Scientist: The target is a bacterial 4Fe-4S ferredoxin-type domain-containing protein, possibly just one domain of it: MQLKMPWIDRALCKRELDCKAALNCKKKAFHVQPASMDEPGLAAEFPLIDLEECKRCGDCEKACANHAVKMI

The starting binder is a nanobody: EVQLVESGGGVVQPGGSLRLSCAASGSIRSDDNLAWYRQAPGKQRELVALIVGESHIHSADSVKGRFTISRVNAKDTVYLQMNSLRPEDTALYYCYMERYRRGRLYDYWGQGTLVTVSS

Predicted structure:
């Protein structure tokens, strides 16, 4: 049986600095940084996920109101 | 720099099959993530199938068991095999790639290839 992994659907992600998936990750596997100056109008970069820290609990999928985090 | 060009779309009867191809103008790296998305008229673009690197494959529930994503790095090509097609599979299908460069994630989209499943 294969454990699912989190993945960011970039078509749905709004790139928010207060990413709820990141804030609700107990293992702190999500990393959110401010957007570069090259991308005016966007608050953050897409989140990066540290799969070595991730325990595959799925809380991030439930936390994202944009439904951009998918357990795959 | 990287351009993605889809082909293989067309009109097919329900229950039929199609194979979509996506040619990348640059080399596809083993650590690139590749996907197919689709968008039907009046609907939001949705993920159809994803391959993470070379090994982890995911398909949307609506196509699971019917569609298969694959990649052939030597040909710089991504495929979507679509079987048991239904009218609700009618959509514009997009090839998608994401690539990490110096800690930054870049995304690339194709123009789309139209699949029509007509009854």
């Amino acid at each position: 049986m294969q454990l699912k992994m989190p993945w960011i659907d970039r078509a749905l992600c709004k790139r928010e600095l207060d990413c709820k998936a990141a804030l609700n990750c107990k293992k702190k596997a999500f990393h959110v940084q401010p957007a570069s100056m090259d991308e005016p109008g966007l608050a953050a970069e897409f989140p990066l996920i540290d799969l070595e820290e991730c325990k595959r609990c799925g809380d991030c999928e439930k936390a994202c109101a944009n439904h951009a985090v998918k357990m795959i | 720099e990287v351009q993605l060009v889809e082909s293989g779309g067309g009109v097919v009867q329900p229950g039929g099959s199609l194979r979509l191809s996506c040619a990348a103008s640059g080399s596809i790296r083993s650590d690139d993530n590749l996907a197919w998305y689709r968008q039907a008229p009046g609907k939001q673009r949705e993920l159809v199938a994803l391959i993470v690197g070379e090994s982890h494959i995911h398909s949307a529930d609506s196509v699971k068991g019917r569609f298969t994503i694959s990649r052939v790095n030597a040909k710089d090509t991504v495929y979507l095999q679509m079987n048991s097609l239904r009218p609700e599979d009618t959509a514009l299908y997009y090839c998608y790639m994401e690539r990490y460069r110096r800690g930054r994630l870049y995304d690339y989209w194709g123009q789309g290839t139209l699949v029509t499943v007509s009854s």

Where do they meet?

Colleague: The site includes target strand residues Met5, Trp7 and Ile72, and target loop residues Asp9, Arg10, Ala11 and Leu48. The binder's CDR2 lies against the strands, its CDR3 reaches target Trp7, Arg10 and Leu48, and its framework also makes contact. Numbering runs sequentially along each chain, without an antibody scheme. Every structure and binding outcome here is predicted, not measured.

Scientist: With the starting design as the template, what does p.His58Trp do to the binder?

Colleague: His58, in CDR2, rests against target Ile72. The substitution is predicted to improve binding, and this variant becomes the template. Trp58 keeps that contact and adds target Lys70, probably because the larger ring covers more of the strand. Binder Leu47 also reaches target Lys70, while binder His56 leaves target Met5.

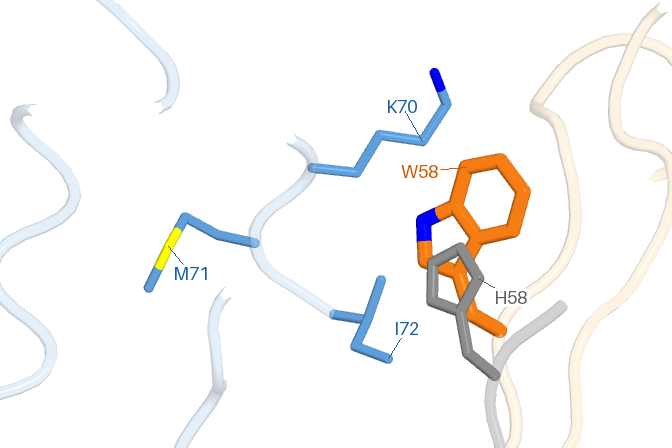
The p.His58Trp site, with the old side chain gray, the new one orange, and target Lys70, Met71 and Ile72 blue. Throughout, dashed lines are the polar contacts of just the one model drawn; a bond that most other predictions lack is treated as absent in the text.

Scientist: What about p.His56Gly, in the same loop?

Colleague: His56 hydrogen-bonds to target Gln2 and to the backbone of target Ile72, against which it also packs. The variant ranks lower and has no reliable modelled pose. Removing the side chain presumably sacrifices those interactions, and glycine may loosen the loop.

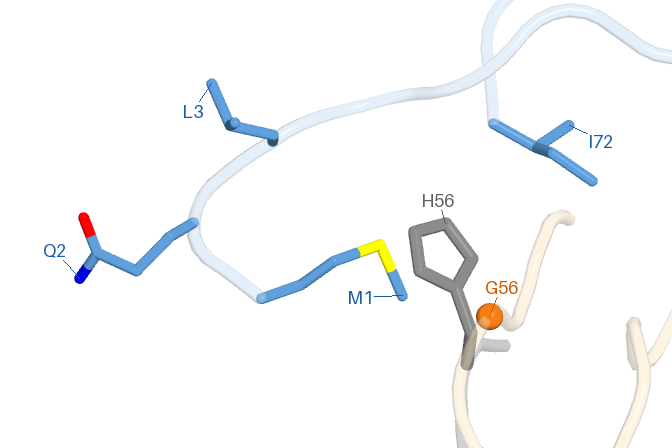
The p.His56Gly site with target Met1, Gln2, Leu3 and Ile72.

Scientist: And p.His56Ser + p.Tyr100Leu?

Colleague: Besides that hydrogen-bonding histidine, this replaces CDR3's Tyr100, which grazes target Leu48. Predicted affinity decreases. Neither new residue holds a steady contact. Serine may be too short to stand in for histidine, though either substitution could be responsible.

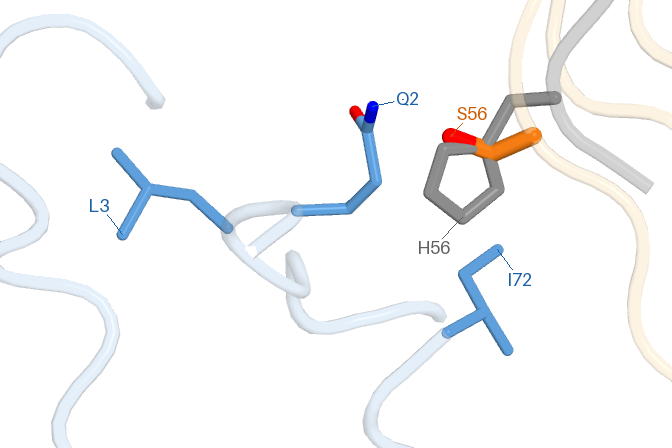
The p.His56Ser site with target Gln2, Leu3 and Ile72.

Scientist: How does p.Leu50Phe fare?

Colleague: Leu50, in CDR2, sits against target Trp7 and Ile72. The variant ranks far worse, and the binder cannot be placed with confidence. Phenylalanine is still hydrophobic, so the likely problem is fitting a bigger, rigid ring into that space.

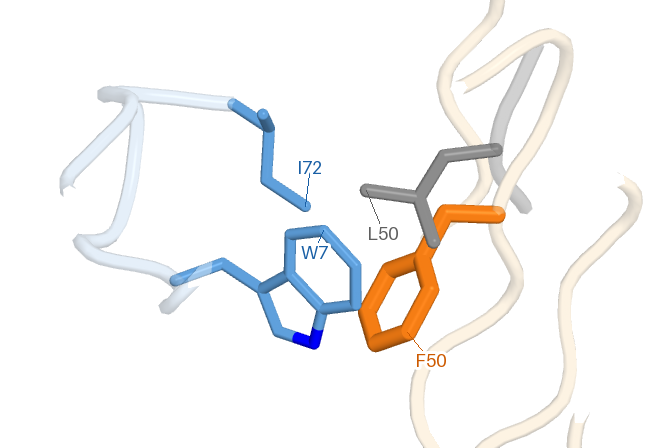
The p.Leu50Phe site with target Trp7 and Ile72.

Scientist: What happens with p.Val52Asn + p.Arg104Lys + p.Asp107Glu?

Colleague: Val52, in CDR2, contacts target Met5. In CDR3, Arg104 forms a salt bridge with target Glu45, and Asp107 forms one with target Arg10. Predicted affinity decreases sharply, leaving no trustworthy pose. Both charges are preserved, which casts suspicion on a polar asparagine beside methionine, but altered salt-bridge geometry could matter too.

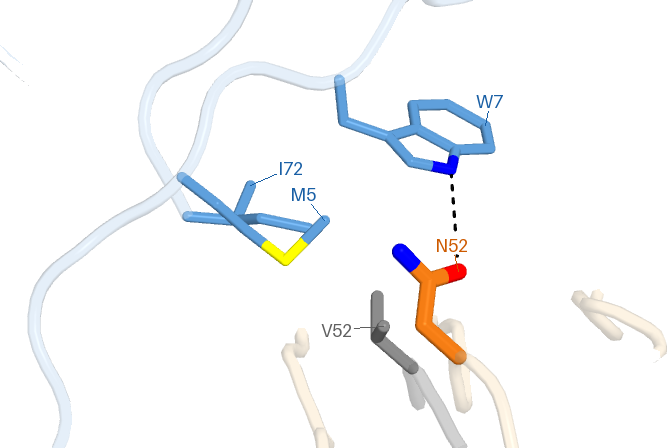
The p.Val52Asn site with target Met5, Trp7 and Ile72.

Scientist: And with p.Arg29Ser + p.Trp58Glu?

Colleague: Arg29, in CDR1, has no stable contact, whereas Trp58 covers target Lys70 and Ile72. The pair is predicted to impair binding severely, and the pose is uncertain. Losing the aromatic surface seems the likelier cause, even though glutamate could in principle pair with lysine, but the substitutions are not separated.

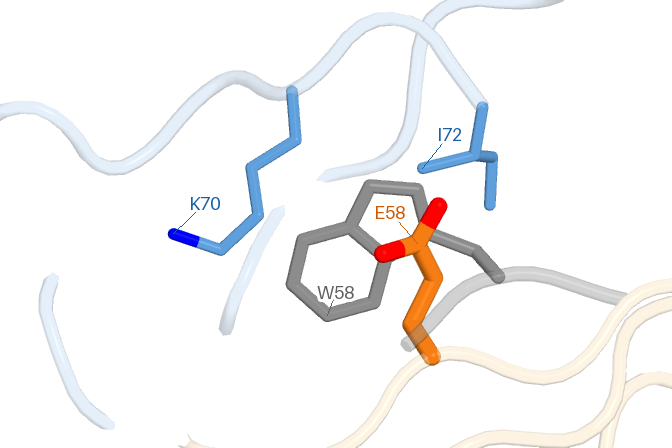
The p.Trp58Glu site with target Lys70 and Ile72.

Scientist: What does p.Leu50Lys do?

Colleague: It replaces the leucine lying against target Trp7 and Ile72, and the variant ranks far lower. No dependable pose emerges. Burying a charge between nonpolar side chains is probably costly. Together with the phenylalanine result, this suggests that both shape and polarity matter here.

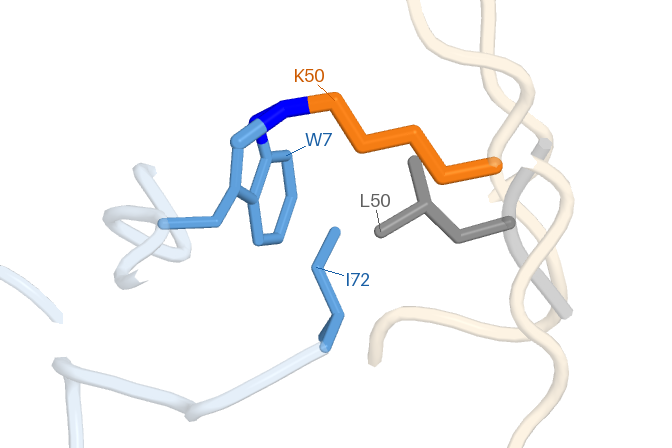
The p.Leu50Lys site with target Trp7 and Ile72.

Scientist: How about p.His56Val?

Colleague: The template's histidine bonds to target Gln2 and the target Ile72 backbone. With valine, predicted affinity decreases. Val56 still touches target Ile72, and binder Tyr100 settles against target Leu48, but valine's side chain cannot hydrogen-bond. In this template, its packing apparently does not make up the difference.

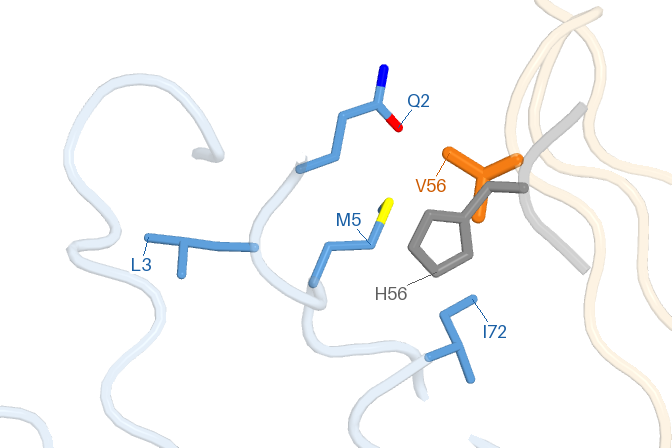
The p.His56Val site with target Gln2, Leu3, Met5 and Ile72.

Scientist: And p.Val52Leu?

Colleague: Val52 leans on target Met5. The variant ranks worse. Leu52 reaches both Met5 and Ile72 of the target, but binder His56 loses its hydrogen bond to target Gln2. The longer side chain may gain its contact by disturbing a neighbor.

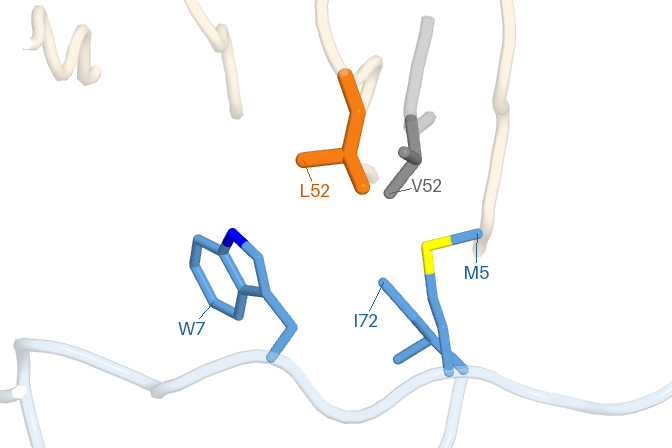
The p.Val52Leu site with target Met5, Trp7 and Ile72.

Scientist: What comes of p.Asn33Asp + p.Tyr96Ala?

Colleague: Asn33, in CDR1, brushes target Trp7, and Tyr96, in CDR3, brushes target Trp7 and Arg10. The pair is predicted to impair binding. Asp33 gains a hydrogen bond to target Trp7, while binder Glu98 loses its own and lies against target Arg10. Ala96 has no lasting contact. Exchanging hydrogen-bond partners may gain little, and removing the ring may leave a gap.

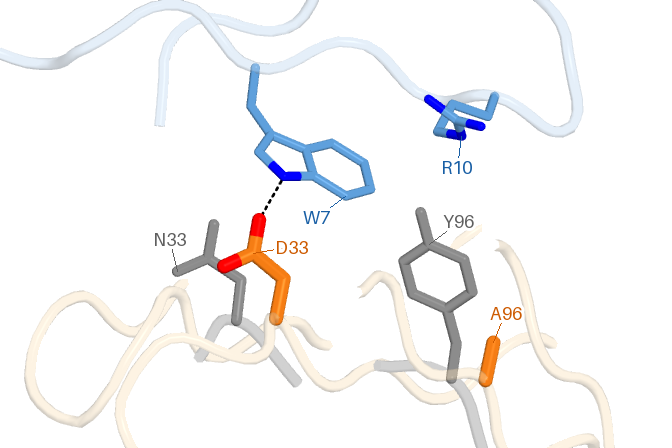
The p.Asn33Asp + p.Tyr96Ala sites with target Trp7 and Arg10.

Scientist: Within CDR3, what about p.Glu98His + p.Tyr100Lys + p.Gly103Asn?

Colleague: Glu98 hydrogen-bonds to and packs against target Trp7, while Tyr100 and Gly103 skim target Leu48. The variant ranks lower, without a reliable pose. Removing an acid and adding a lysine near target Arg10 could be electrostatically unfavorable, but no single substitution can be blamed.

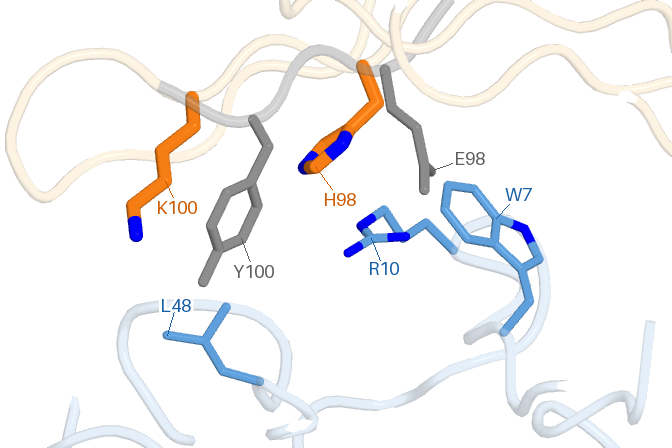
The p.Glu98His + p.Tyr100Lys sites with target Trp7, Arg10 and Leu48.

Scientist: And p.Tyr96Gln + p.Leu105Ile + p.Asp107Gly?

Colleague: Tyr96 lightly touches target Trp7 and Arg10. Leu105 and Asp107 both press on that arginine, adding a backbone hydrogen bond and a salt bridge, respectively. Predicted affinity decreases. Ile105 contacts target Arg10 and Leu48, but Gln96 and Gly107 hold nothing steadily. Binder Glu98 trades its hydrogen bond to target Trp7 for a salt bridge with target Arg10, which seemingly does not offset the losses.

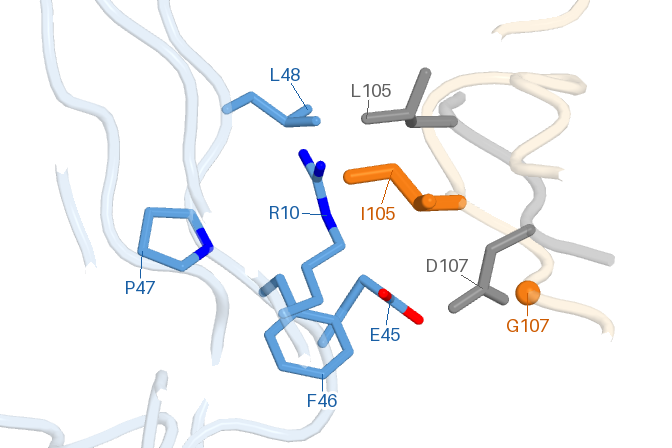
The p.Leu105Ile + p.Asp107Gly sites with target Arg10, Glu45, Phe46 and Leu48.

Scientist: How does p.Leu50Ile + p.Gly103Ser compare?

Colleague: Leu50 meets target Trp7 and Ile72, and Gly103 just reaches target Leu48. The variant ranks worse. Both replacements keep those contacts, and binder Tyr37 and Tyr96 even gain hydrogen bonds to target Arg10. The contacts do not explain this result.

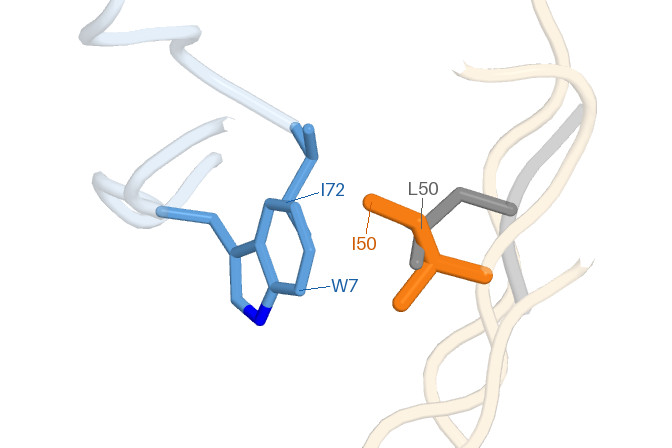
The p.Leu50Ile site with target Trp7 and Ile72.

Scientist: What about p.Tyr96Trp alone?

Colleague: Tyr96 has only glancing contact with target Trp7 and Arg10. The substitution is predicted to impair binding. Trp96 packs against target Trp7, but binder Glu98 gives up its hydrogen bond there for a salt bridge with target Arg10, and binder Leu105 loses its packing on that arginine. The larger ring may crowd its neighbors.

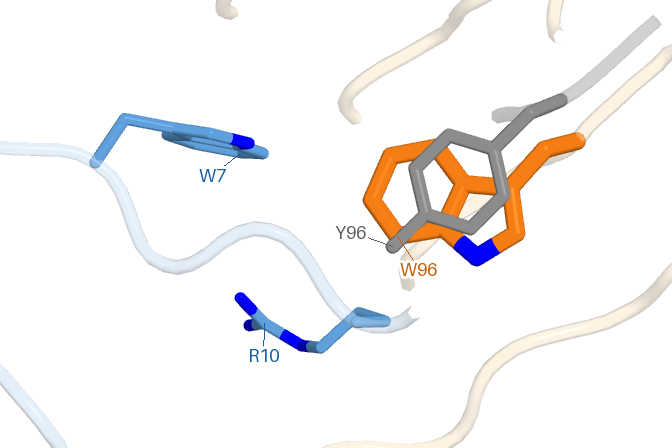
The p.Tyr96Trp site with target Trp7 and Arg10.

Scientist: And p.Arg29Leu + p.His56Asn?

Colleague: Arg29 has no regular partner, while His56 bonds to target Gln2 and Ile72. The variant ranks lower. Leu29 also lacks a partner, and Asn56 merely grazes target Gln2, Met5 and Ile72. Weaker contact there plausibly outweighs new hydrogen bonds from binder Tyr37 and Tyr96 to target Arg10.

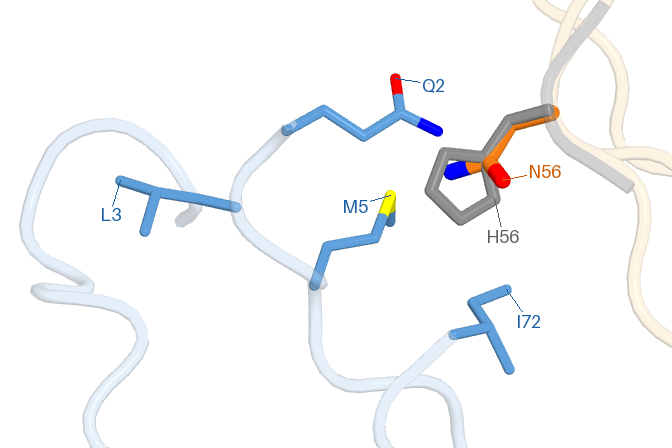
The p.His56Asn site with target Gln2, Leu3, Met5 and Ile72.

Scientist: What does p.Trp58Ile do?

Colleague: Trp58 spans target Lys70 and Ile72. Predicted affinity decreases, and the binder's placement is uncertain. Since histidine also ranks below tryptophan, as does the variant carrying glutamate, this position probably benefits from a broad ring more than from hydrophobicity alone.

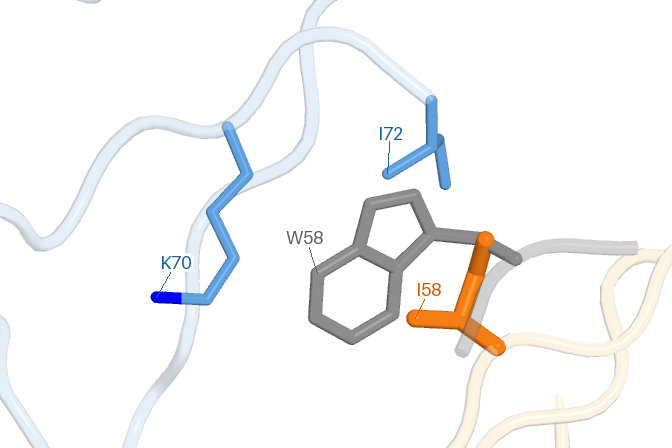
The p.Trp58Ile site with target Lys70 and Ile72.

Scientist: How about p.Gly103Trp + p.Leu105Tyr + p.Asp107Gln?

Colleague: Gly103 skims target Leu48, while Leu105 and Asp107 hold target Arg10 through packing, a backbone hydrogen bond and a salt bridge. The variant ranks far higher and becomes the template. Tyr105 hydrogen-bonds to target Arg10 and lies against it and target Phe46. Gln107 bonds to that arginine's backbone and also meets target Phe46, while Trp103 only brushes target Glu45.

Binder Glu98 takes over the salt bridge but leaves target Trp7, and binder His56 loses its bond to target Gln2. The gain may come from covering target Phe46 while keeping the arginine engaged, though the credit belongs to the set.

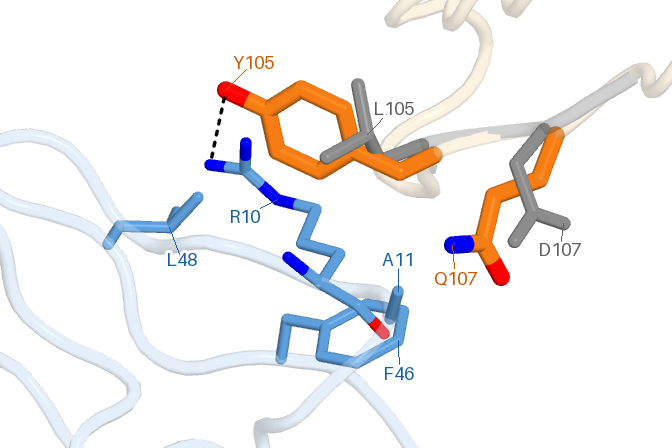
The p.Leu105Tyr + p.Asp107Gln sites, with the old binder laid onto the new pose, and target Arg10, Ala11, Phe46 and Leu48.

Scientist: And p.His56Ile + p.Arg104Ile?

Colleague: His56 now rests on target Met5 and Ile72, bonding to the latter's backbone, and Arg104 forms a salt bridge with target Glu45. The pair is predicted to improve binding and is carried forward. Both isoleucines keep the packing without the polar bonds. Binder Glu98 regains its hydrogen bond to target Trp7, and binder Trp103 and Tyr105 close onto target Leu48. Histidine may be easier to replace once its bond to target Gln2 is gone, or Ile104 may let CDR3 settle better. Their effects cannot be separated.

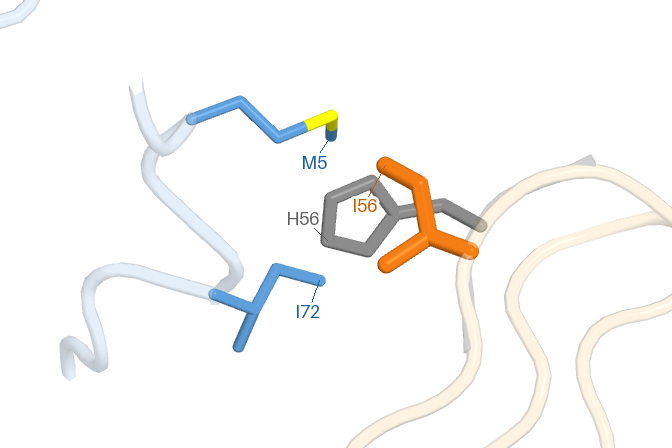
The p.His56Ile site with target Met5 and Ile72.

Scientist: Which design ranks best overall?

Colleague: That one, carrying p.His56Ile + p.His58Trp + p.Gly103Trp + p.Arg104Ile + p.Leu105Tyr + p.Asp107Gln. It ranks far better than the start and has a confidently predicted interface. Its sequence is: EVQLVESGGGVVQPGGSLRLSCAASGSIRSDDNLAWYRQAPGKQRELVALIVGESIIWSADSVKGRFTISRVNAKDTVYLQMNSLRPEDTALYYCYMERYRRWIYYQYWGQGTLVTVSS

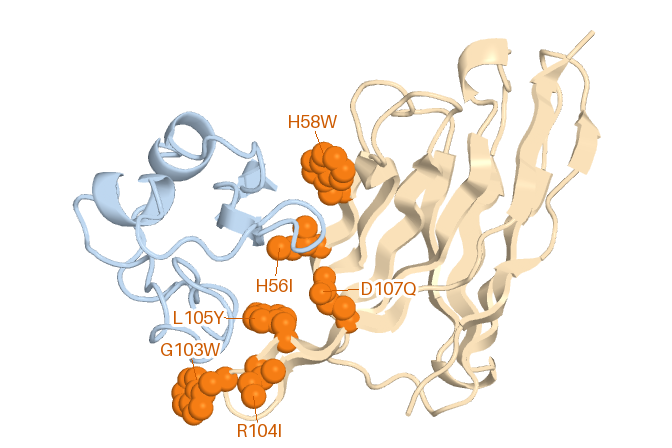
The whole final complex, with the target pale blue, the binder pale orange, and side chains that differ from the start as orange spheres.

Scientist: So what does this target want from a binder?

Colleague: The predictions favor closely fitted nonpolar cover over target Met5, Trp7, Lys70 and Ile72, supplied by binder Leu47, Leu50, Val52 and a broad aromatic at 58. Only Trp58 has its benefit isolated by a single substitution. Binder position 56 depends on context: histidine is preferred while it bonds to target Gln2, and isoleucine suits the remodelled CDR3 when paired with Ile104.

On the loops, they favor surrounding target Arg10 with an acid and hydrogen-bonding partners, here binder Glu98, Tyr105 and Gln107. Binder Glu98 also bonds to target Trp7, and binder Tyr37 to target Asp9. Binder aromatics at 100, 103 and 105 cover target Leu48, while binder Ile104 and Gln107 meet target Glu45 and Phe46, respectively.

In the binder, the predictions argue against a ring or a positive charge at 50, a longer side chain at 52, small residues at 56, and replacing Trp58 or Tyr96. They also favor judging the interface as a whole, because a new contact can cost a neighbor its own.